Researcher: The target is a histidine kinase from Gammaproteobacteria, possibly just one domain: MSEHQHIDHDALAELRDVMEDEFVILVNTFLQDADDRLEQLRAGAASEDAEEVRKMAHSFKGSCINIGAPELAERCRTAEQRGRYGDLSDIHDCISAIEAELGAVRQELAHFRDG

The starting binder is a nanobody: QVQLQESGGGLVQPGGSLRLSCAASGSISSFNSAGWYRQVPGKERELVATISSSGSTRFADSARGRFTISRGNAKNTVYLQMNNLKPEDTAVYYCWSLRIPDGIRLTWGQGTQVTVSS

The two are predicted to dock like this:
Amino acid sequence: MSEHQHIDHDALAELRDVMEDEFVILVNTFLQDADDRLEQLRAGAASEDAEEVRKMAHSFKGSCINIGAPELAERCRTAEQRGRYGDLSDIHDCISAIEAELGAVRQELAHFRDG
Amino acid sequence: QVQLQESGGGLVQPGGSLRLSCAASGSISSFNSAGWYRQVPGKERELVATISSSGSTRFADSARGRFTISRGNAKNTVYLQMNNLKPEDTAVYYCWSLRIPDGIRLTWGQGTQVTVSS
């Protein structure tokens, strides 16, 4: 999988250009929020709370779209769908897929933030 | 639209404590994520502390162990408790609020002066 699949470099470059030194706040906040959303998804899954899973996945998906992380957004969309339809049978697999992609996104965003 | 107002700054002796407040106005029911930066005039801003919408906190190395960040019950206010203050903590402290899921919106307060001197 290429690095361009994890983050949208052109979109992030434009966003960095617009925000200037505030871009660091955006990246750090996104990553902290992402860790929180991942834990909230796990909690919702553990309590079999499909509506909580839907809400947290929906919000996380929105953040991923806005930061330019399309694959992470798609994995969030899958978890949102499970919550929407109340079928959490594979939700831990969905959450694991989100965690894995977040790891890749974190590394690429850190390079973009620091570069 | 949302506005942020800091308060609680002032003059304090080394070893003392201050509590900064950041109050949000407008129709937003709570901060999404919030934090504090500080700036000595002519220098770049330095991150001090952050709190996420779910309550997760992070601190700069210079602040860890001495500062805490929290939200008020109504979630329209964020506090920075600063203990064991040092002359190096002298700066203008700015609060900020950032919302990402519905569109990126970063808001800054006007700043409050903290002066730590003998």

How does it sit?

Modeller: Against the target's helices. Binder CDR3 residues L98, I100 and I104 cover a largely hydrophobic patch that includes target L15, I25, L26, T29 and F30, while CDR2 makes polar contacts with target Q32, D35 and D36. Framework residues Y37 and W108 rest on target I25. Numbering is sequential along each chain and follows no antibody scheme. All structures and outcomes here are computed, and none has been confirmed by experiment.

Researcher: What happens to binding in the first trial, with the binder swaps S33W+D102G?

Modeller: It is predicted to fall sharply. In CDR1, S33 hydrogen-bonds to target D33, and in CDR3, D102 grazes target N66. The variant has no reliable pose. Tryptophan may crowd a polar site, or glycine may loosen the loop, but the pair can't be separated.

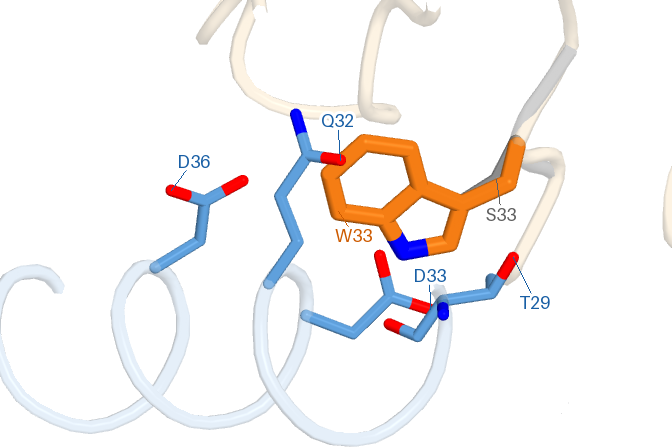
S33W overlaid on the earlier pose near target Q32, D33 and D36, with the old side chain gray, the new one orange and target residues blue. These views use one predicted model apiece and draw its polar contacts as dashes; the discussion ignores those that don't recur across predictions.

Researcher: Does S52T+L106F reduce binding?

Modeller: Yes, the prediction is weaker. In CDR2, T52 keeps serine's contacts with target Q32 and D36. In CDR3, F106 extends leucine's contact with target E22 to M19 and I25. Binder L47 also reaches target I25, but binder T50 loses its hydrogen bond to target Q32. Touching more residues doesn't ensure a better fit.

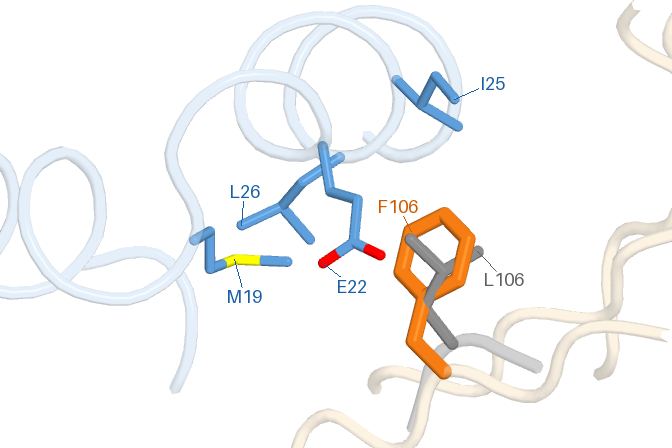
L106F beside target M19, E22, I25 and L26.

Researcher: With S56N+L106A as the only difference, would binding remain the same?

Modeller: No, it is expected to drop steeply. Binder S56, in CDR2, hydrogen-bonds to target D36 and, through backbone, to Q32, while binder L106 lies against target E22. No dependable pose emerges for the variant. Asparagine could disturb those bonds and alanine could leave a gap, so either might be responsible.

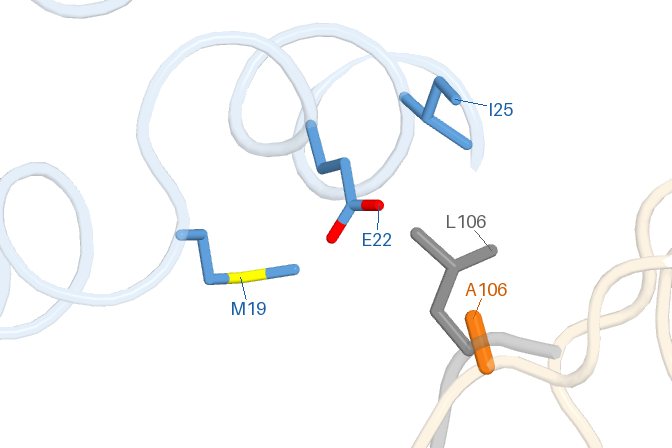
L106A overlaid on the earlier pose near target M19, E22 and I25.

Researcher: Does S52I+S54T raise, lower or preserve binding?

Modeller: It lowers predicted binding a great deal. Both CDR2 serines hydrogen-bond to target D36. Isoleucine has no hydroxyl, and both replacements branch close to the backbone, so crowding is plausible. The variant's placement is too uncertain to confirm that.

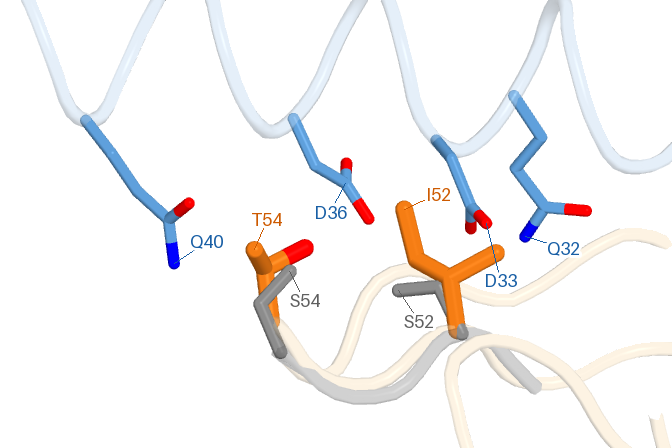
S52I+S54T overlaid on the earlier pose near target Q32, D33, D36 and Q40.

Researcher: Should I prioritize W96I+D102Q when choosing binders to make?

Modeller: No, computed binding falls. Binder W96, at the base of CDR3, leans on target I25, whereas D102 only brushes target N66. Without a trustworthy pose for the variant, the contacts can't explain the loss. The starting design stays ahead.

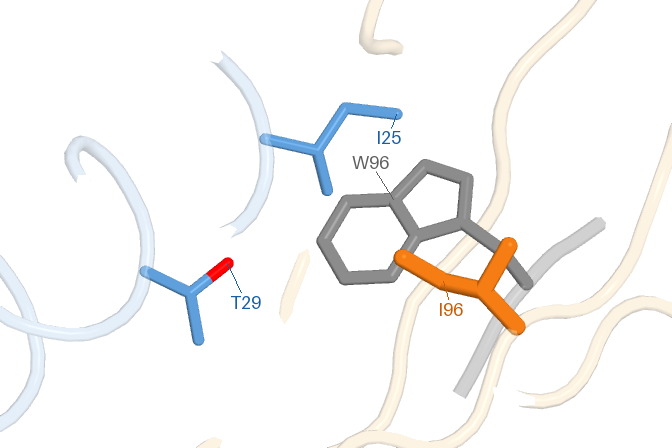
W96I beside target I25 and T29.

Researcher: What happens with P101H?

Modeller: Binding likely goes up. Like proline, this CDR3 histidine sits against target S59 and makes a backbone hydrogen bond to target N66, so the contacts don't explain the gain. A polar ring or a freer backbone may suit this polar spot. P101H is carried forward in the best design so far.

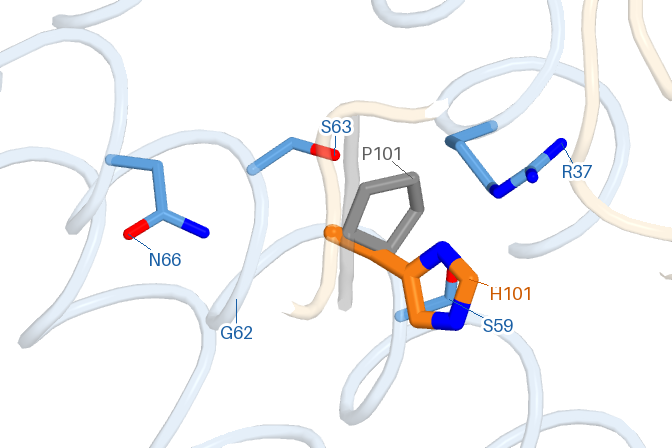
P101H among target R37, S59, G62, S63 and N66.

Researcher: Does D102E reduce binding?

Modeller: No, predicted binding holds about level. Glutamate keeps the charge and, like aspartate, only skims target N66. Binder S52 loses its packing against target Q32, and binder S56 its backbone bond there, at little apparent cost. The swap isn't kept.

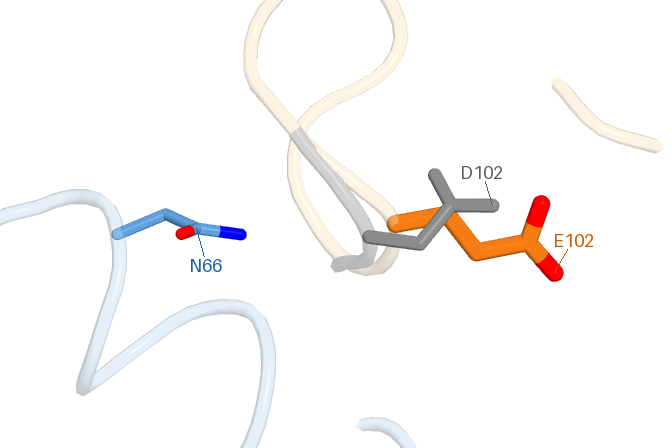
D102E beside target N66.

Researcher: If I51F were the only change to the best design so far, would binding stay the same?

Modeller: No, it decreases in the model. In CDR2, I51 hardly reaches target Q32, and phenylalanine makes no lasting target contact. Binder R45 gains a salt bridge to target E22, while binder S52 and S56 lose contacts with target Q32. Those also vanish with D102E, so they are a poor explanation. The ring may fit badly within the nanobody itself.

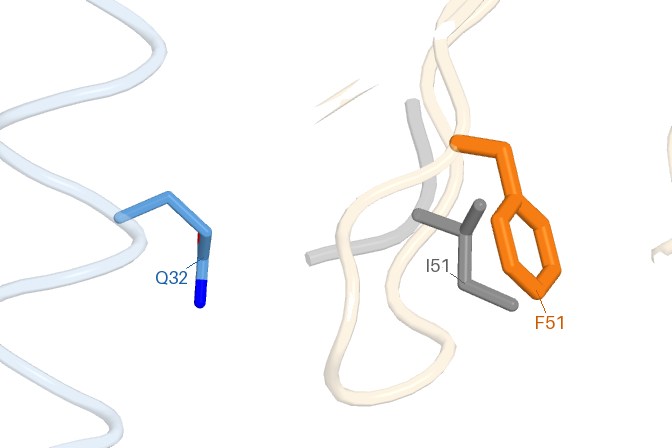
I51F near target Q32.

Researcher: Does F31M+W96Q raise, lower or preserve binding?

Modeller: It raises it, by prediction. In CDR1, F31 rests on target S59, but methionine has no stable contact, and Q96 only grazes target I25, which tryptophan packed against. Binder I104 gains target M19, while binder W108 stops packing on target E22, and binder S52 and S56 lose contacts with target Q32. Shedding bulk may let CDR3 settle differently, though neither swap can take the credit alone. Both join P101H.

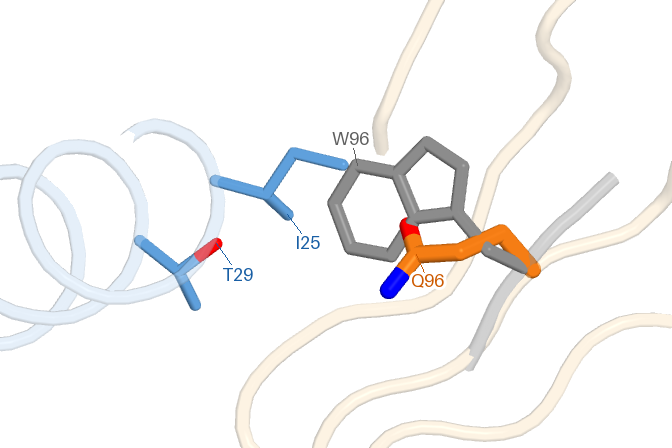
W96Q beside target I25 and T29.

Researcher: Should I prioritize S52G?

Modeller: Yes, modelled binding rises. Binder S52 hydrogen-bonds to target D36, whereas glycine makes no persistent contact, so no new interaction accounts for it. Extra room or flexibility may help CDR2, which would fit the poorer results for the pairs containing threonine or isoleucine here. S52G is added to the best design so far.

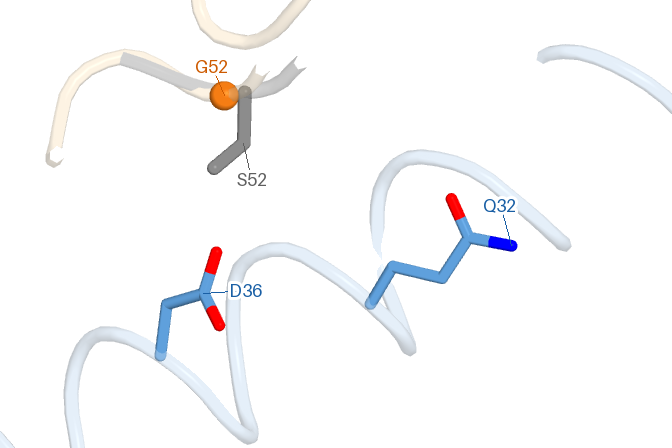
S52G near target Q32 and D36.

Researcher: What does L106W do to binding?

Modeller: It likely goes down a long way. Binder L106 now lies against target E22 and I25. Tryptophan keeps E22 and reaches M19, but gives up I25. Binder H101 loses its backbone bond to target N66, although binder R58 gains a salt bridge to target D35. The large ring probably shifts CDR3. Given the pairs containing phenylalanine and alanine, leucine seems about the size this site takes.

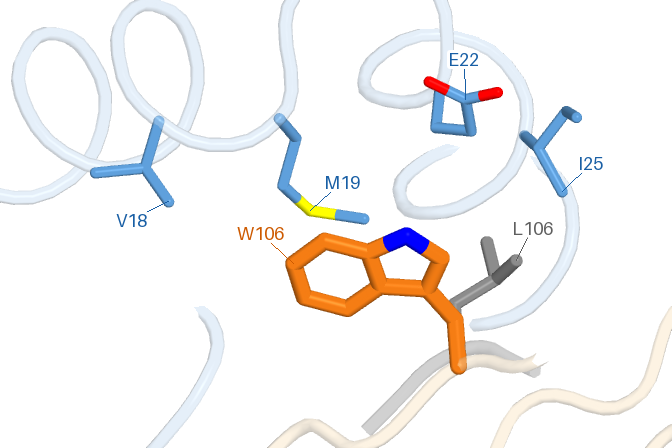
L106W beside target V18, M19, E22 and I25.

Researcher: Does N32H+S54N reduce binding?

Modeller: Yes, it is predicted to. In CDR1, N32 hydrogen-bonds to target D33 and S63, and histidine holds neither. N54 packs against target D36 and Q40 and hydrogen-bonds to Q40, where serine made only glancing contact. Binder S33 and S53 gain bonds to target D33, and binder S56 to target Q32. Losing asparagine's bridge may outweigh all this, but neither swap is isolated.

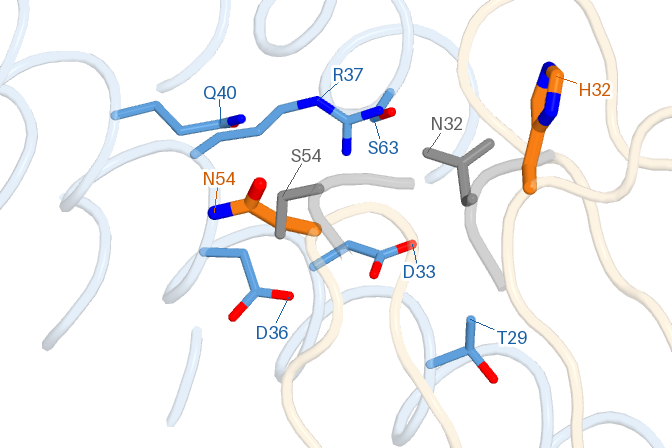
N32H+S54N among target T29, D33, D36, R37, Q40 and S63.

Researcher: Would binding be unchanged with just S56G+R58K?

Modeller: No, it is expected to decrease. Glycine loses the hydrogen bond from binder S56 to target D36, while lysine, also in CDR2, rests on target Q32 as arginine does. The missing hydroxyl is the visible suspect, since it suits a carboxylate partner, but lysine may contribute.

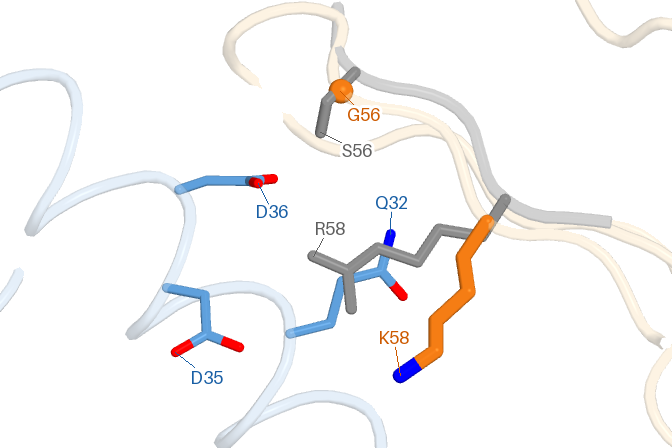
S56G+R58K near target Q32, D35 and D36.

Researcher: Does I100V raise, lower or preserve binding?

Modeller: It lowers computed binding greatly. Binder I100 nestles against target L26, T29, F30 and S63. Valine, a carbon smaller, keeps only S63 and the backbone bond to target N66. Binder N32 also loses target D33 and S63, although binder S33, S53 and S56 gain hydrogen bonds. Isoleucine's reach into the hydrophobic patch appears to matter more than those additions.

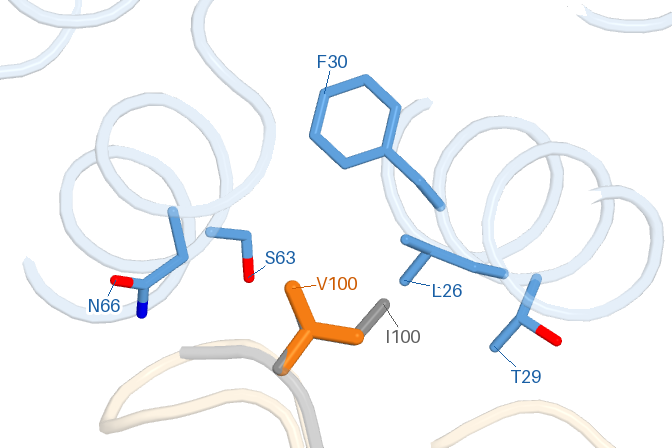
I100V among target L26, T29, F30, S63 and N66.

Researcher: Is I104M worth prioritizing?

Modeller: No, predicted binding falls heavily. Binder I104 contacts target L15, M19, L26 and N66. Methionine retains L26 and N66 but lets go of L15 and M19, and binder H101 loses its backbone bond to target N66. Being hydrophobic seems insufficient here, as the site apparently favors isoleucine's compact, branched shape.

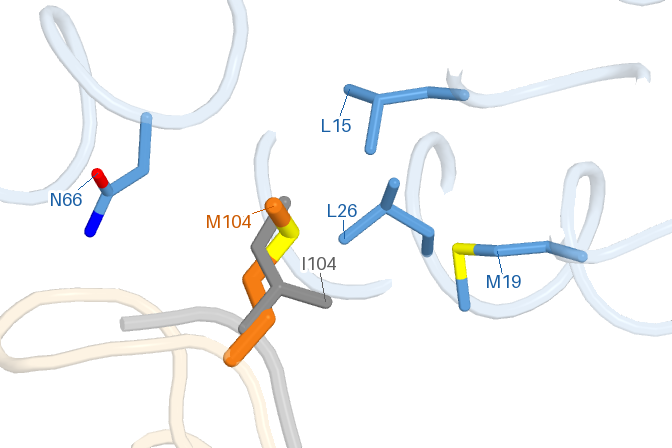
I104M among target L15, M19, L26 and N66.

Researcher: What happens to binding with I104Y?

Modeller: It likely drops sharply, and the variant finds no convincing pose. A rigid ring with a hydroxyl may be too large and polar for the space isoleucine fills between target L15, M19 and L26. Together with methionine's result, that suggests a site selective for shape.

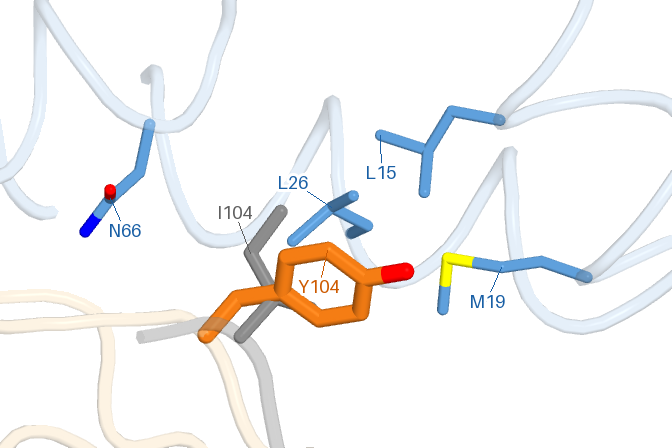
I104Y with target L15, M19, L26 and N66.

Researcher: Does D102L reduce binding?

Modeller: No, it roughly holds in the prediction. Leucine brushes target N66 as aspartate does, and binder H101 picks up target G62. Neither lengthening the acid nor removing its charge matters much, so this position probably lies at the interface's edge. D102 stays.

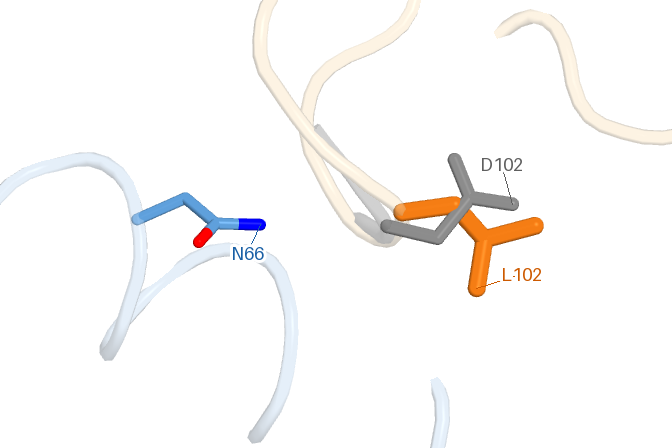
D102L beside target N66.

Researcher: If L98I were the only difference from the best design so far, would binding remain the same?

Modeller: No, modelled binding decreases. Binder L98 spans target I25, L26 and T29. Isoleucine loses I25, and binder H101 loses its backbone bond to target N66. The volume is the same, so branching nearer the backbone probably spoils the fit.

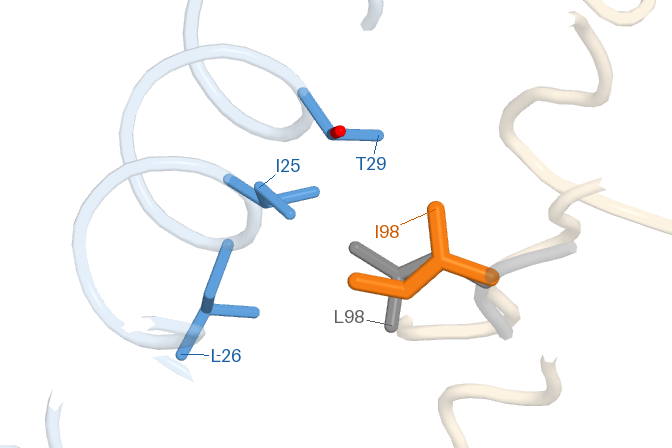
L98I beside target I25, L26 and T29.

Researcher: Which design is best overall?

Modeller: The one carrying F31M+S52G+W96Q+P101H. It has a confidently modelled interface and is predicted to bind far better than the start.

Its sequence is: QVQLQESGGGLVQPGGSLRLSCAASGSISSMNSAGWYRQVPGKERELVATIGSSGSTRFADSARGRFTISRGNAKNTVYLQMNNLKPEDTAVYYCQSLRIHDGIRLTWGQGTQVTVSS

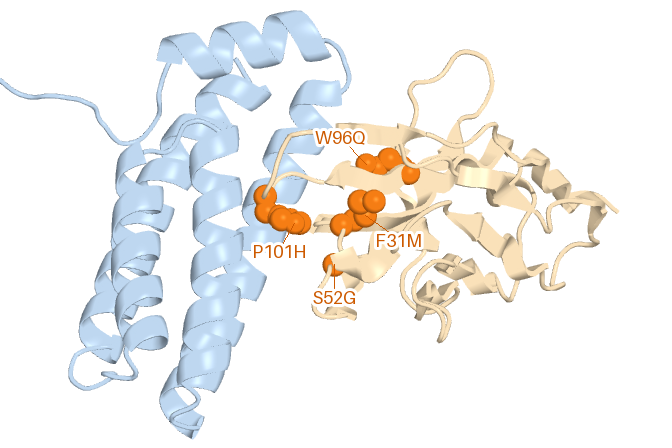
The final complex, with the target pale blue, the binder pale orange and the side chains that differ from the start as orange spheres.

Researcher: So what does this target want from a binder?

Modeller: Above all, the predictions favor closely fitted aliphatic side chains in CDR3. That means leucine at binder 98 over target I25, L26 and T29, isoleucine at 100 reaching target L26 and F30, isoleucine at 104 against target L15, M19 and L26, and leucine at 106 beside target E22 and I25. Binder Y37 and W108 also cover target I25, though no trial varies them.

Around that core, they favor histidine at binder 101, with backbone bonds from 100 and 101 to target N66, and glycine at 52. Evidence from paired swaps, which is less certain, supports small polar partners for the target's acids, with binder N32 at target D33 and binder S56 at target D36. It also supports methionine at binder 31 together with glutamine at 96. Binder 102 tolerates aspartate, glutamate or leucine.

They argue against aromatic rings at binder 51, 104 and 106, and against even conservative swaps at 98, 100 and 104. Extra contacts are a poor guide, since several variants gain them and still lose predicted binding.